The starting design is an 80-residue helical minibinder that rests its first and third helices against the target, a Nudix hydrolase domain-containing protein.

Starting design: MKSIREIVDELKEELIERYNKLSSANQKGESKEKLLELAREVLPILNELISYLDDEEIKDDKPIKGFVEEVTDYIERIKQ

Target: MRWKNLRERTVYENRWFSVNLADVRLPDGRHLDHYLIRLRPVAVATVVNAANEVLLLWRHRFITDAWGWELAAGVVEDGEDIEVAAAREMEEETGWRPGPLRHLLSVEPSNGLTDARHHIYWAEEAAYVGPPEDDFESDRRAWVPLKSVPDMVARGEVPAANMAAALLLLHHIRLG

Binder helix 1 runs past target P131, G130, Y128 and W96 and reaches E125 and A126. Helix 3 shares part of that surface and forms salt bridges with target R141, R140 and E53. All structures and binding effects here are inferred by computation, not observed in experiments. Each step edits the reference, the best design so far, and is compared with it.

## Step 1: positions 19 and 42

The edits are Y to W at position 19 and V to I at position 42. Binder Y19 lies against target W96 and Y128, while V42, in helix 2, makes no lasting target contact.

Predicted affinity increases greatly, and this design becomes the reference. W19 keeps the same partners, I42 still has none, and binder Y74 now touches and hydrogen-bonds to target E53. A broader ring may suit the aromatic patch, but the paired edits leave the source of the gain open.

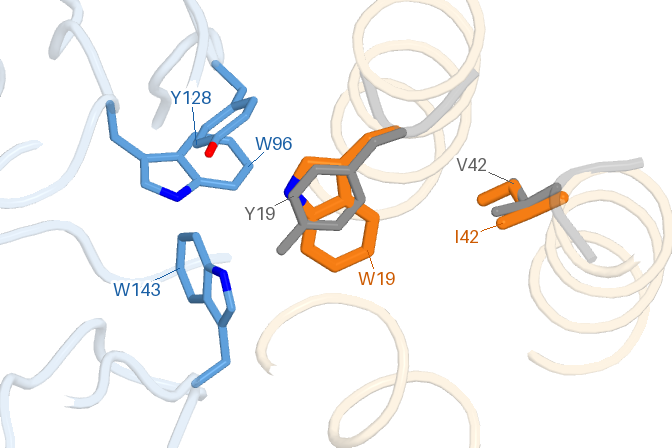
Y to W at position 19 and V to I at position 42, with old side chains gray, new ones orange, and target W96, Y128 and W143 blue. Each close-up shows one of several predicted models, with close polar atoms joined by dashes; only those that persist from model to model count as bonds in the text.

## Step 2: positions 27 and 77

This step makes Q to N at position 27 and R to Q at position 77. Binder Q27 touches target E125 and hydrogen-bonds to the A126 backbone. Binder R77 forms a salt bridge with target E53, touches P145 and bonds to the W143 backbone.

The result is an increase in predicted affinity, so both edits are carried forward. N27 still touches target E125 but bonds to the A50 backbone. Q77 hydrogen-bonds to target E53 and keeps the W143 backbone bond. Shorter, neutral amides apparently reach suitable partners here, though neither edit is tested alone.

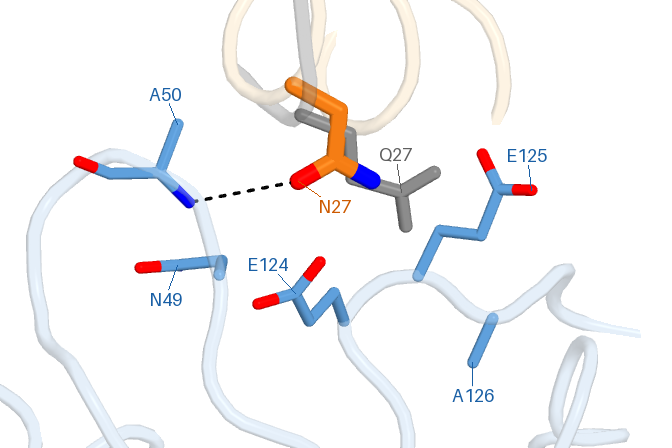
Q to N at position 27, with target N49, A50, E124, E125 and A126.

## Step 3: position 26

The single edit is N to V at position 26, where the asparagine only grazes target N49, A50, A51 and E53.

Predicted affinity increases, and V26 joins the reference. It settles against target N49, as does binder N27, and binder W19 gains contact with target W143. A compact nonpolar side chain probably costs less to bury than an amide with no steady hydrogen bond to the target.

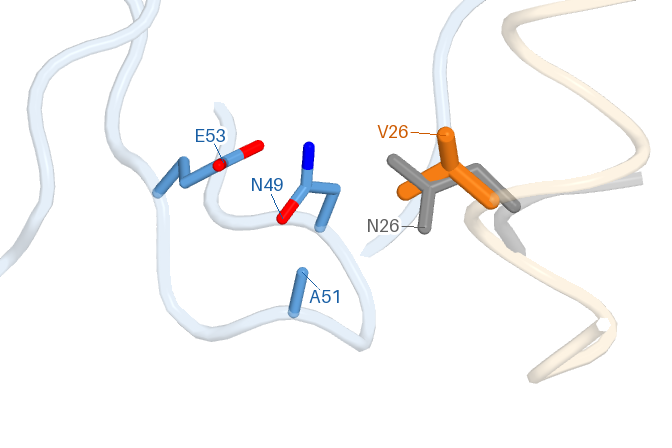
N to V at position 26, with target N49, A51 and E53.

## Step 4: positions 12 and 67

K to F at position 12 comes with F to L at position 67. Both old residues touch target P131, and binder F67 also meets target Y128.

Predicted affinity decreases, and the reference stands. F12 still touches target P131, but L67 reaches only Y128. Binder I16 loses target G130, while binder Q77 gains target P145. Leucine may cover this surface less well than a flat ring, although F12 could share the blame.

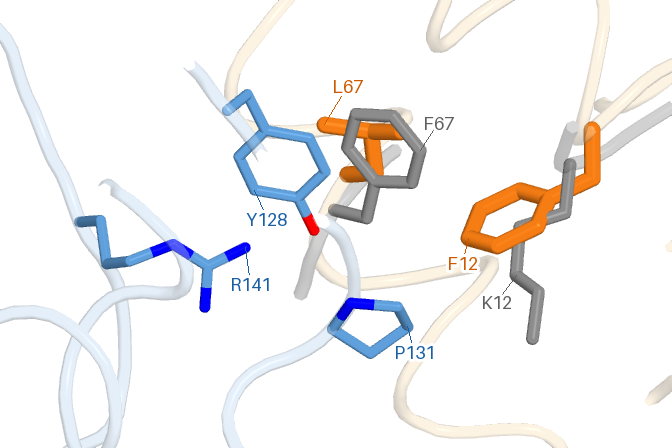
F to L at position 67 and K to F at position 12, with target Y128, P131 and R141.

## Step 5: positions 23 and 66

Next come S to A at position 23 and G to S at position 66. Binder S23 sits against target W96, and binder G66 just brushes target R141.

Predicted affinity is essentially unchanged, so neither edit is kept. A23 retains the contact with target W96, and S66 hydrogen-bonds to target R141. That new bond may merely replace bonds to water.

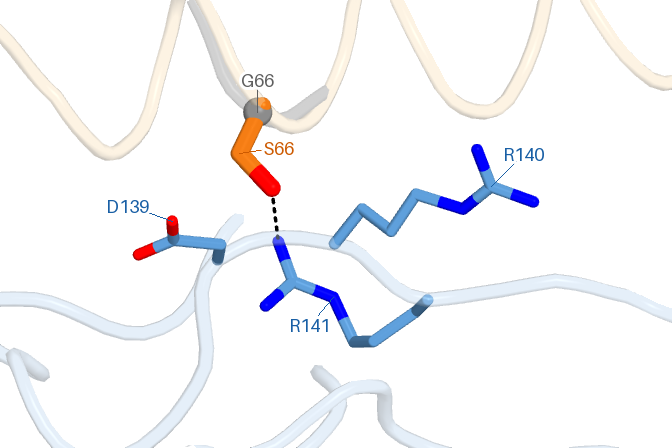
G to S at position 66, with target D139, R140 and R141.

## Step 6: positions 69 and 74

The edits are E to K at position 69 and Y to A at position 74. Binder E69 skims target D139 and R140. Binder Y74 leans on target W143 and E53 and hydrogen-bonds to the latter.

A large decrease in predicted affinity leaves the reference in place. The variant cannot be placed reliably on the target, so its contacts are unknown. Losing the tyrosine's ring and hydroxyl is a plausible cause, as is bringing a positive charge near target R140.

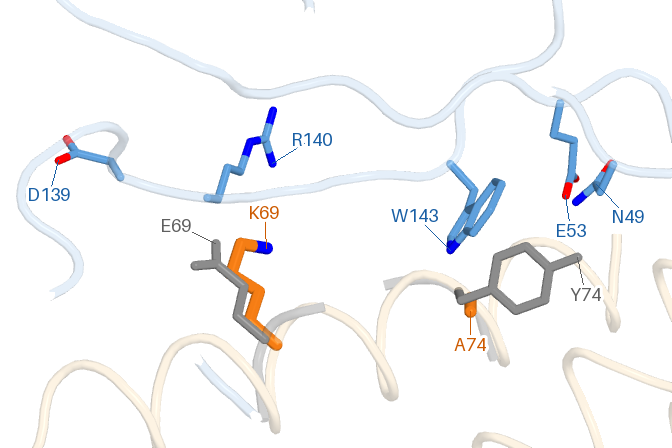
Y to A at position 74 and E to K at position 69, with target E53, D139, R140 and W143.

## Step 7: positions 19 and 67

W to V at position 19 is paired with F to D at position 67. Binder W19 contacts target W96, Y128 and W143, and binder F67 spans target Y128 and P131.

Predicted affinity decreases sharply, and both edits are dropped. V19 no longer reaches target W143, while D67 hydrogen-bonds to target Y128 and touches P131. The binder shifts, picking up target A127 and V129 as its V26 and N27 leave target N49. Removing both rings likely leaves the nonpolar surface poorly covered.

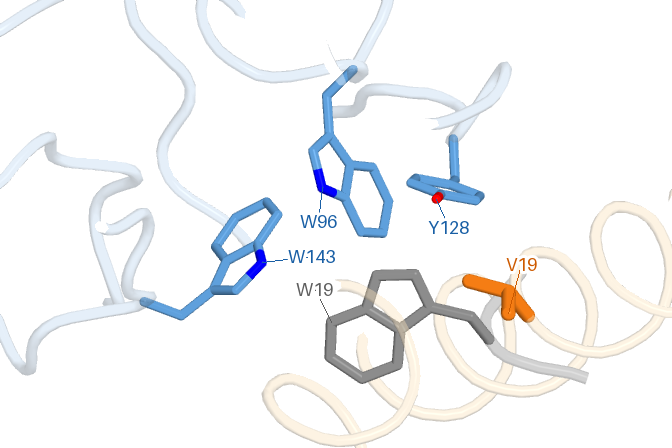
W to V at position 19, with target W96, Y128 and W143.

## Step 8: positions 16 and 26

This step tries I to V at position 16 and V to I at position 26. Binder I16 rests on target Y128 and G130, and binder V26 on target N49.

Predicted affinity holds about level, and the reference stays. V16 touches only target Y128, and I26 keeps target N49. Both sites seem to tolerate a small change in size, unless opposing effects cancel.

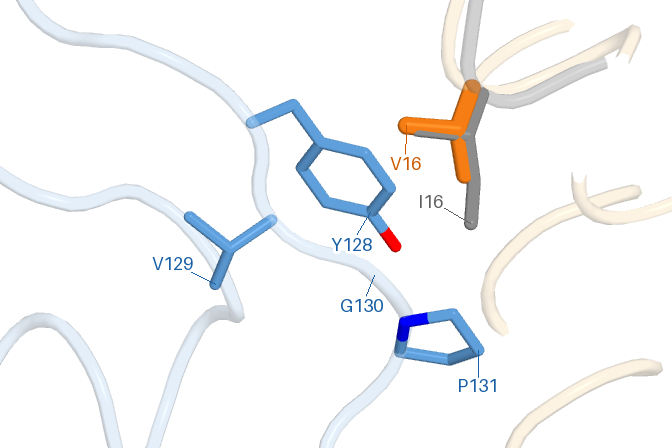
I to V at position 16, with target Y128, V129, G130 and P131.

## Step 9: positions 12 and 73

Here the edits are K to H at position 12 and D to L at position 73. Binder K12 touches target P131, and binder D73 forms a salt bridge with target R140.

The pair decreases predicted affinity and is not kept. H12 stays on target P131, and L73 touches target R140 but cannot pair with its charge. Binder I16 and F67 also lose target G130 and P131, respectively. Either the missing salt bridge or this loosening could explain the result.

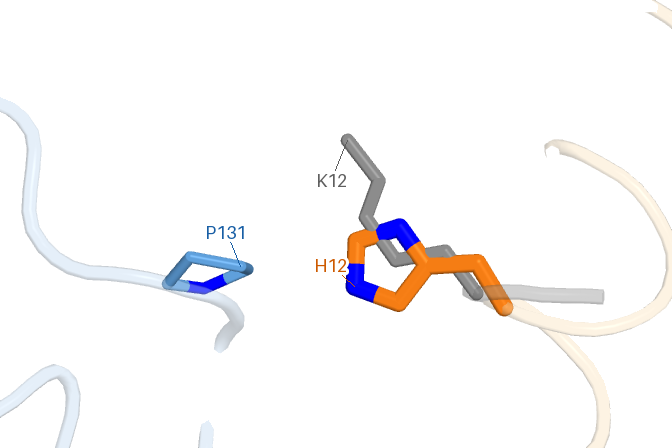
K to H at position 12, with target P131.

## Step 10: position 19

W to Y at position 19 restores the starting residue, replacing a ring that contacts target W96, Y128 and W143.

There is little change in predicted affinity, and the reference retains W19. Y19 meets target W96 and Y128 without reaching W143, so either aromatic residue appears sufficient in this background. That cautions against crediting tryptophan alone for step 1, whose large gain the contacts do not fully explain.

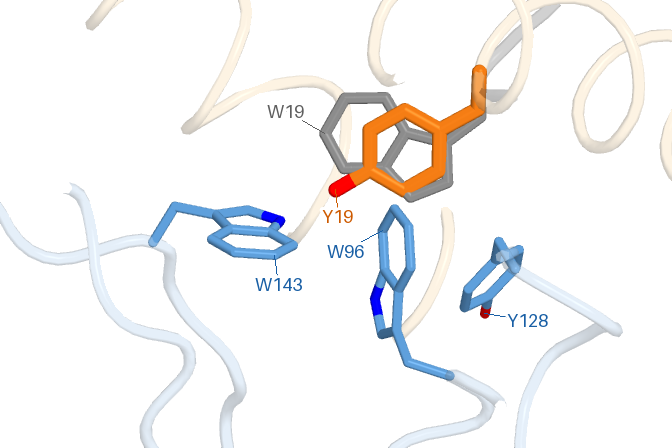
W to Y at position 19, with target W96, Y128 and W143.

## Step 11: position 20

The edit is N to M at position 20. Binder N20 lies against target Y128 and hydrogen-bonds to its backbone.

Predicted affinity decreases greatly, and the reference keeps N20. No dependable bound arrangement emerges for the variant. Methionine cannot reproduce the amide's hydrogen bond, which suggests that this bond helps fix helix 1 against the target strand.

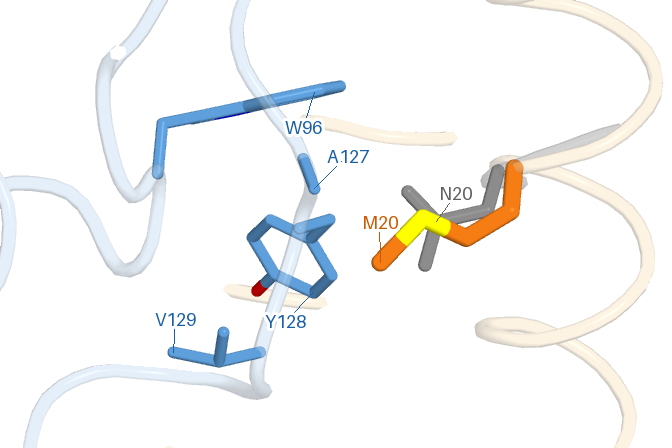
N to M at position 20, laid onto the reference's pose, with target W96, A127, Y128 and V129.

## Step 12: position 67

F to Y at position 67 adds a hydroxyl to the ring that contacts target Y128 and P131.

With this edit predicted affinity decreases, so F67 remains. Y67 touches target P131 and R141 but leaves Y128. Binder L15 and I16 gain contacts, while binder K12 and P63 lose target P131 and binder N27 loses target N49. The polar hydroxyl may draw the ring out of its nonpolar seat.

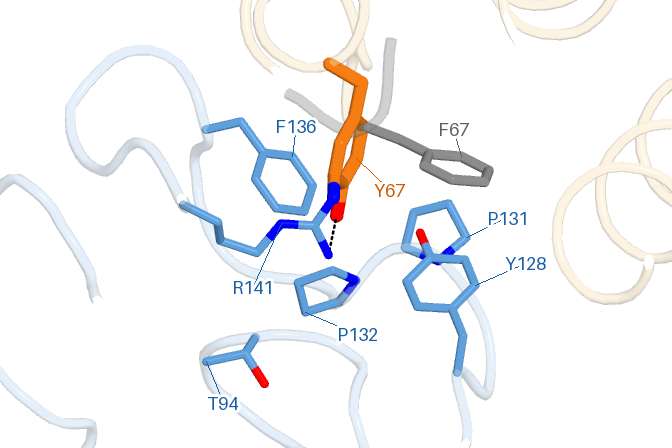
F to Y at position 67, with target T94, Y128, P131, P132, F136 and R141.

## Step 13: positions 67 and 69

F to D at position 67 now accompanies E to D at position 69. Binder F67 covers target Y128 and P131, while binder E69 hardly reaches target D139 and R140.

Predicted affinity decreases, and the edits are set aside. D67 touches both of the ring's former partners, hydrogen-bonds to target Y128 and forms a salt bridge with target R141. D69 has no stable contact, and binder N27 loses target N49. Stripping water from a carboxylate may cost more than the new polar bonds repay.

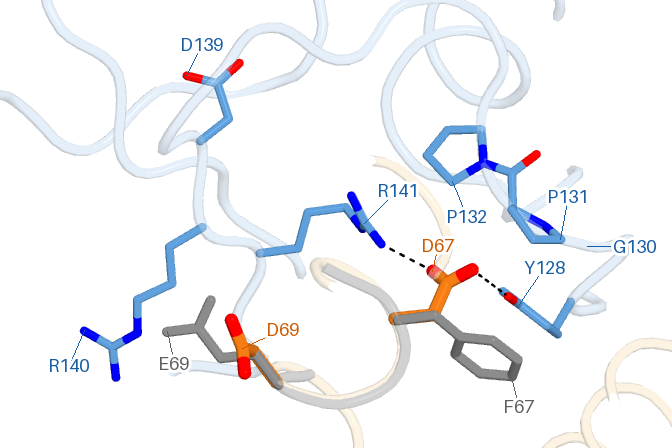
F to D at position 67 and E to D at position 69, with target Y128, P131, D139, R140 and R141.

## Step 14: positions 16 and 63

The edits are I to E at position 16 and P to D at position 63. Binder I16 lies on target Y128 and G130, and binder P63 on target P131.

The decrease in predicted affinity is large, and the reference is unchanged. The variant's position on the target is too uncertain to assign contacts. Both edits put negative charge against a largely nonpolar stretch, a likely mismatch, but their effects cannot be separated.

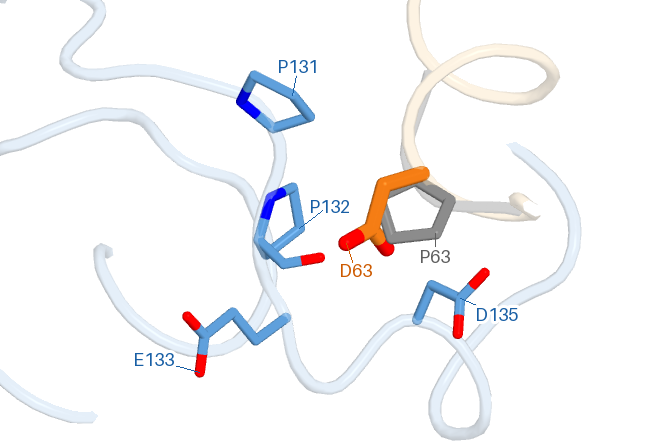
P to D at position 63, laid onto the reference's pose, with target P131, P132, E133 and D135.

## Step 15: positions 67 and 77

F to L at position 67 is combined with Q to W at position 77. Binder F67 contacts target Y128 and P131, and binder Q77 hydrogen-bonds to target E53 and the W143 backbone.

Predicted affinity decreases steeply, and neither edit is adopted. L67 keeps both partners. W77 touches target A51 and E53 and bonds to E53, but the W143 backbone bond disappears. The drop exceeds that of step 4, which also has L67, hinting that the bulky tryptophan adds a cost.

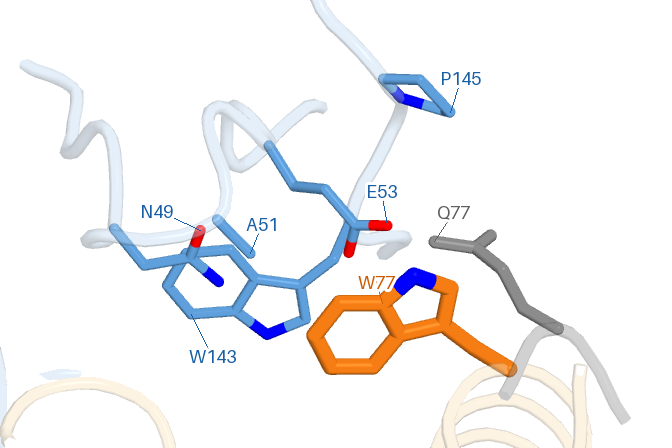
Q to W at position 77, with target N49, A51, E53, W143 and P145.

## What this target wants

The best design is the reference from step 3, with predicted affinity greatly increased over the start. It carries W19, V26, N27, I42 and Q77.

Final design: MKSIREIVDELKEELIERWNKLSSAVNKGESKEKLLELAREILPILNELISYLDDEEIKDDKPIKGFVEEVTDYIEQIKQ

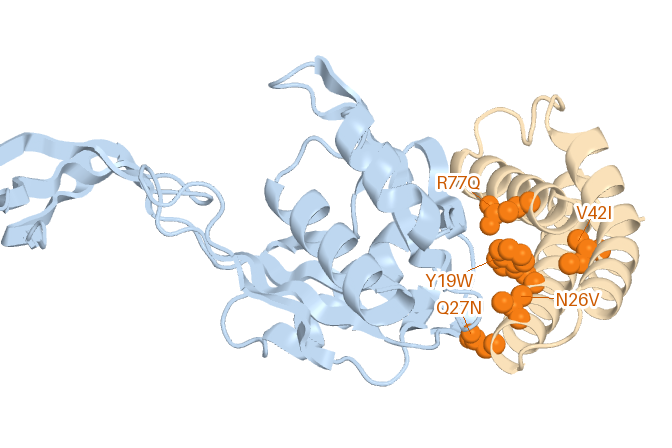
The final complex, with the target pale blue, the binder pale orange and side chains that differ from the start as orange spheres.

The predictions favor nonpolar cover for target W96, Y128 and P131: tryptophan or tyrosine at binder position 19, phenylalanine at 67 and a branched aliphatic residue at 16. Binder position 26 prefers a similar aliphatic side chain against target N49. Binder I42 belongs to the favored design, though its role is unexplained.

Around this core, they favor well-placed polar groups. The clearest case is binder N20, bonded to the target Y128 backbone. Paired edits also support binder N27 at the target A50 backbone, binder Y74 and Q77 at target E53 and W143, and binder D73 opposite target R140.

They disfavor methionine at binder position 20 and tyrosine at 67. With less certainty about individual edits, they also argue against acids at 16, 63 or 67, replacing K12 with a ring, removing the rings at 19, 67 or 74, and tryptophan at 77. An added hydrogen bond or salt bridge does not by itself ensure higher predicted affinity.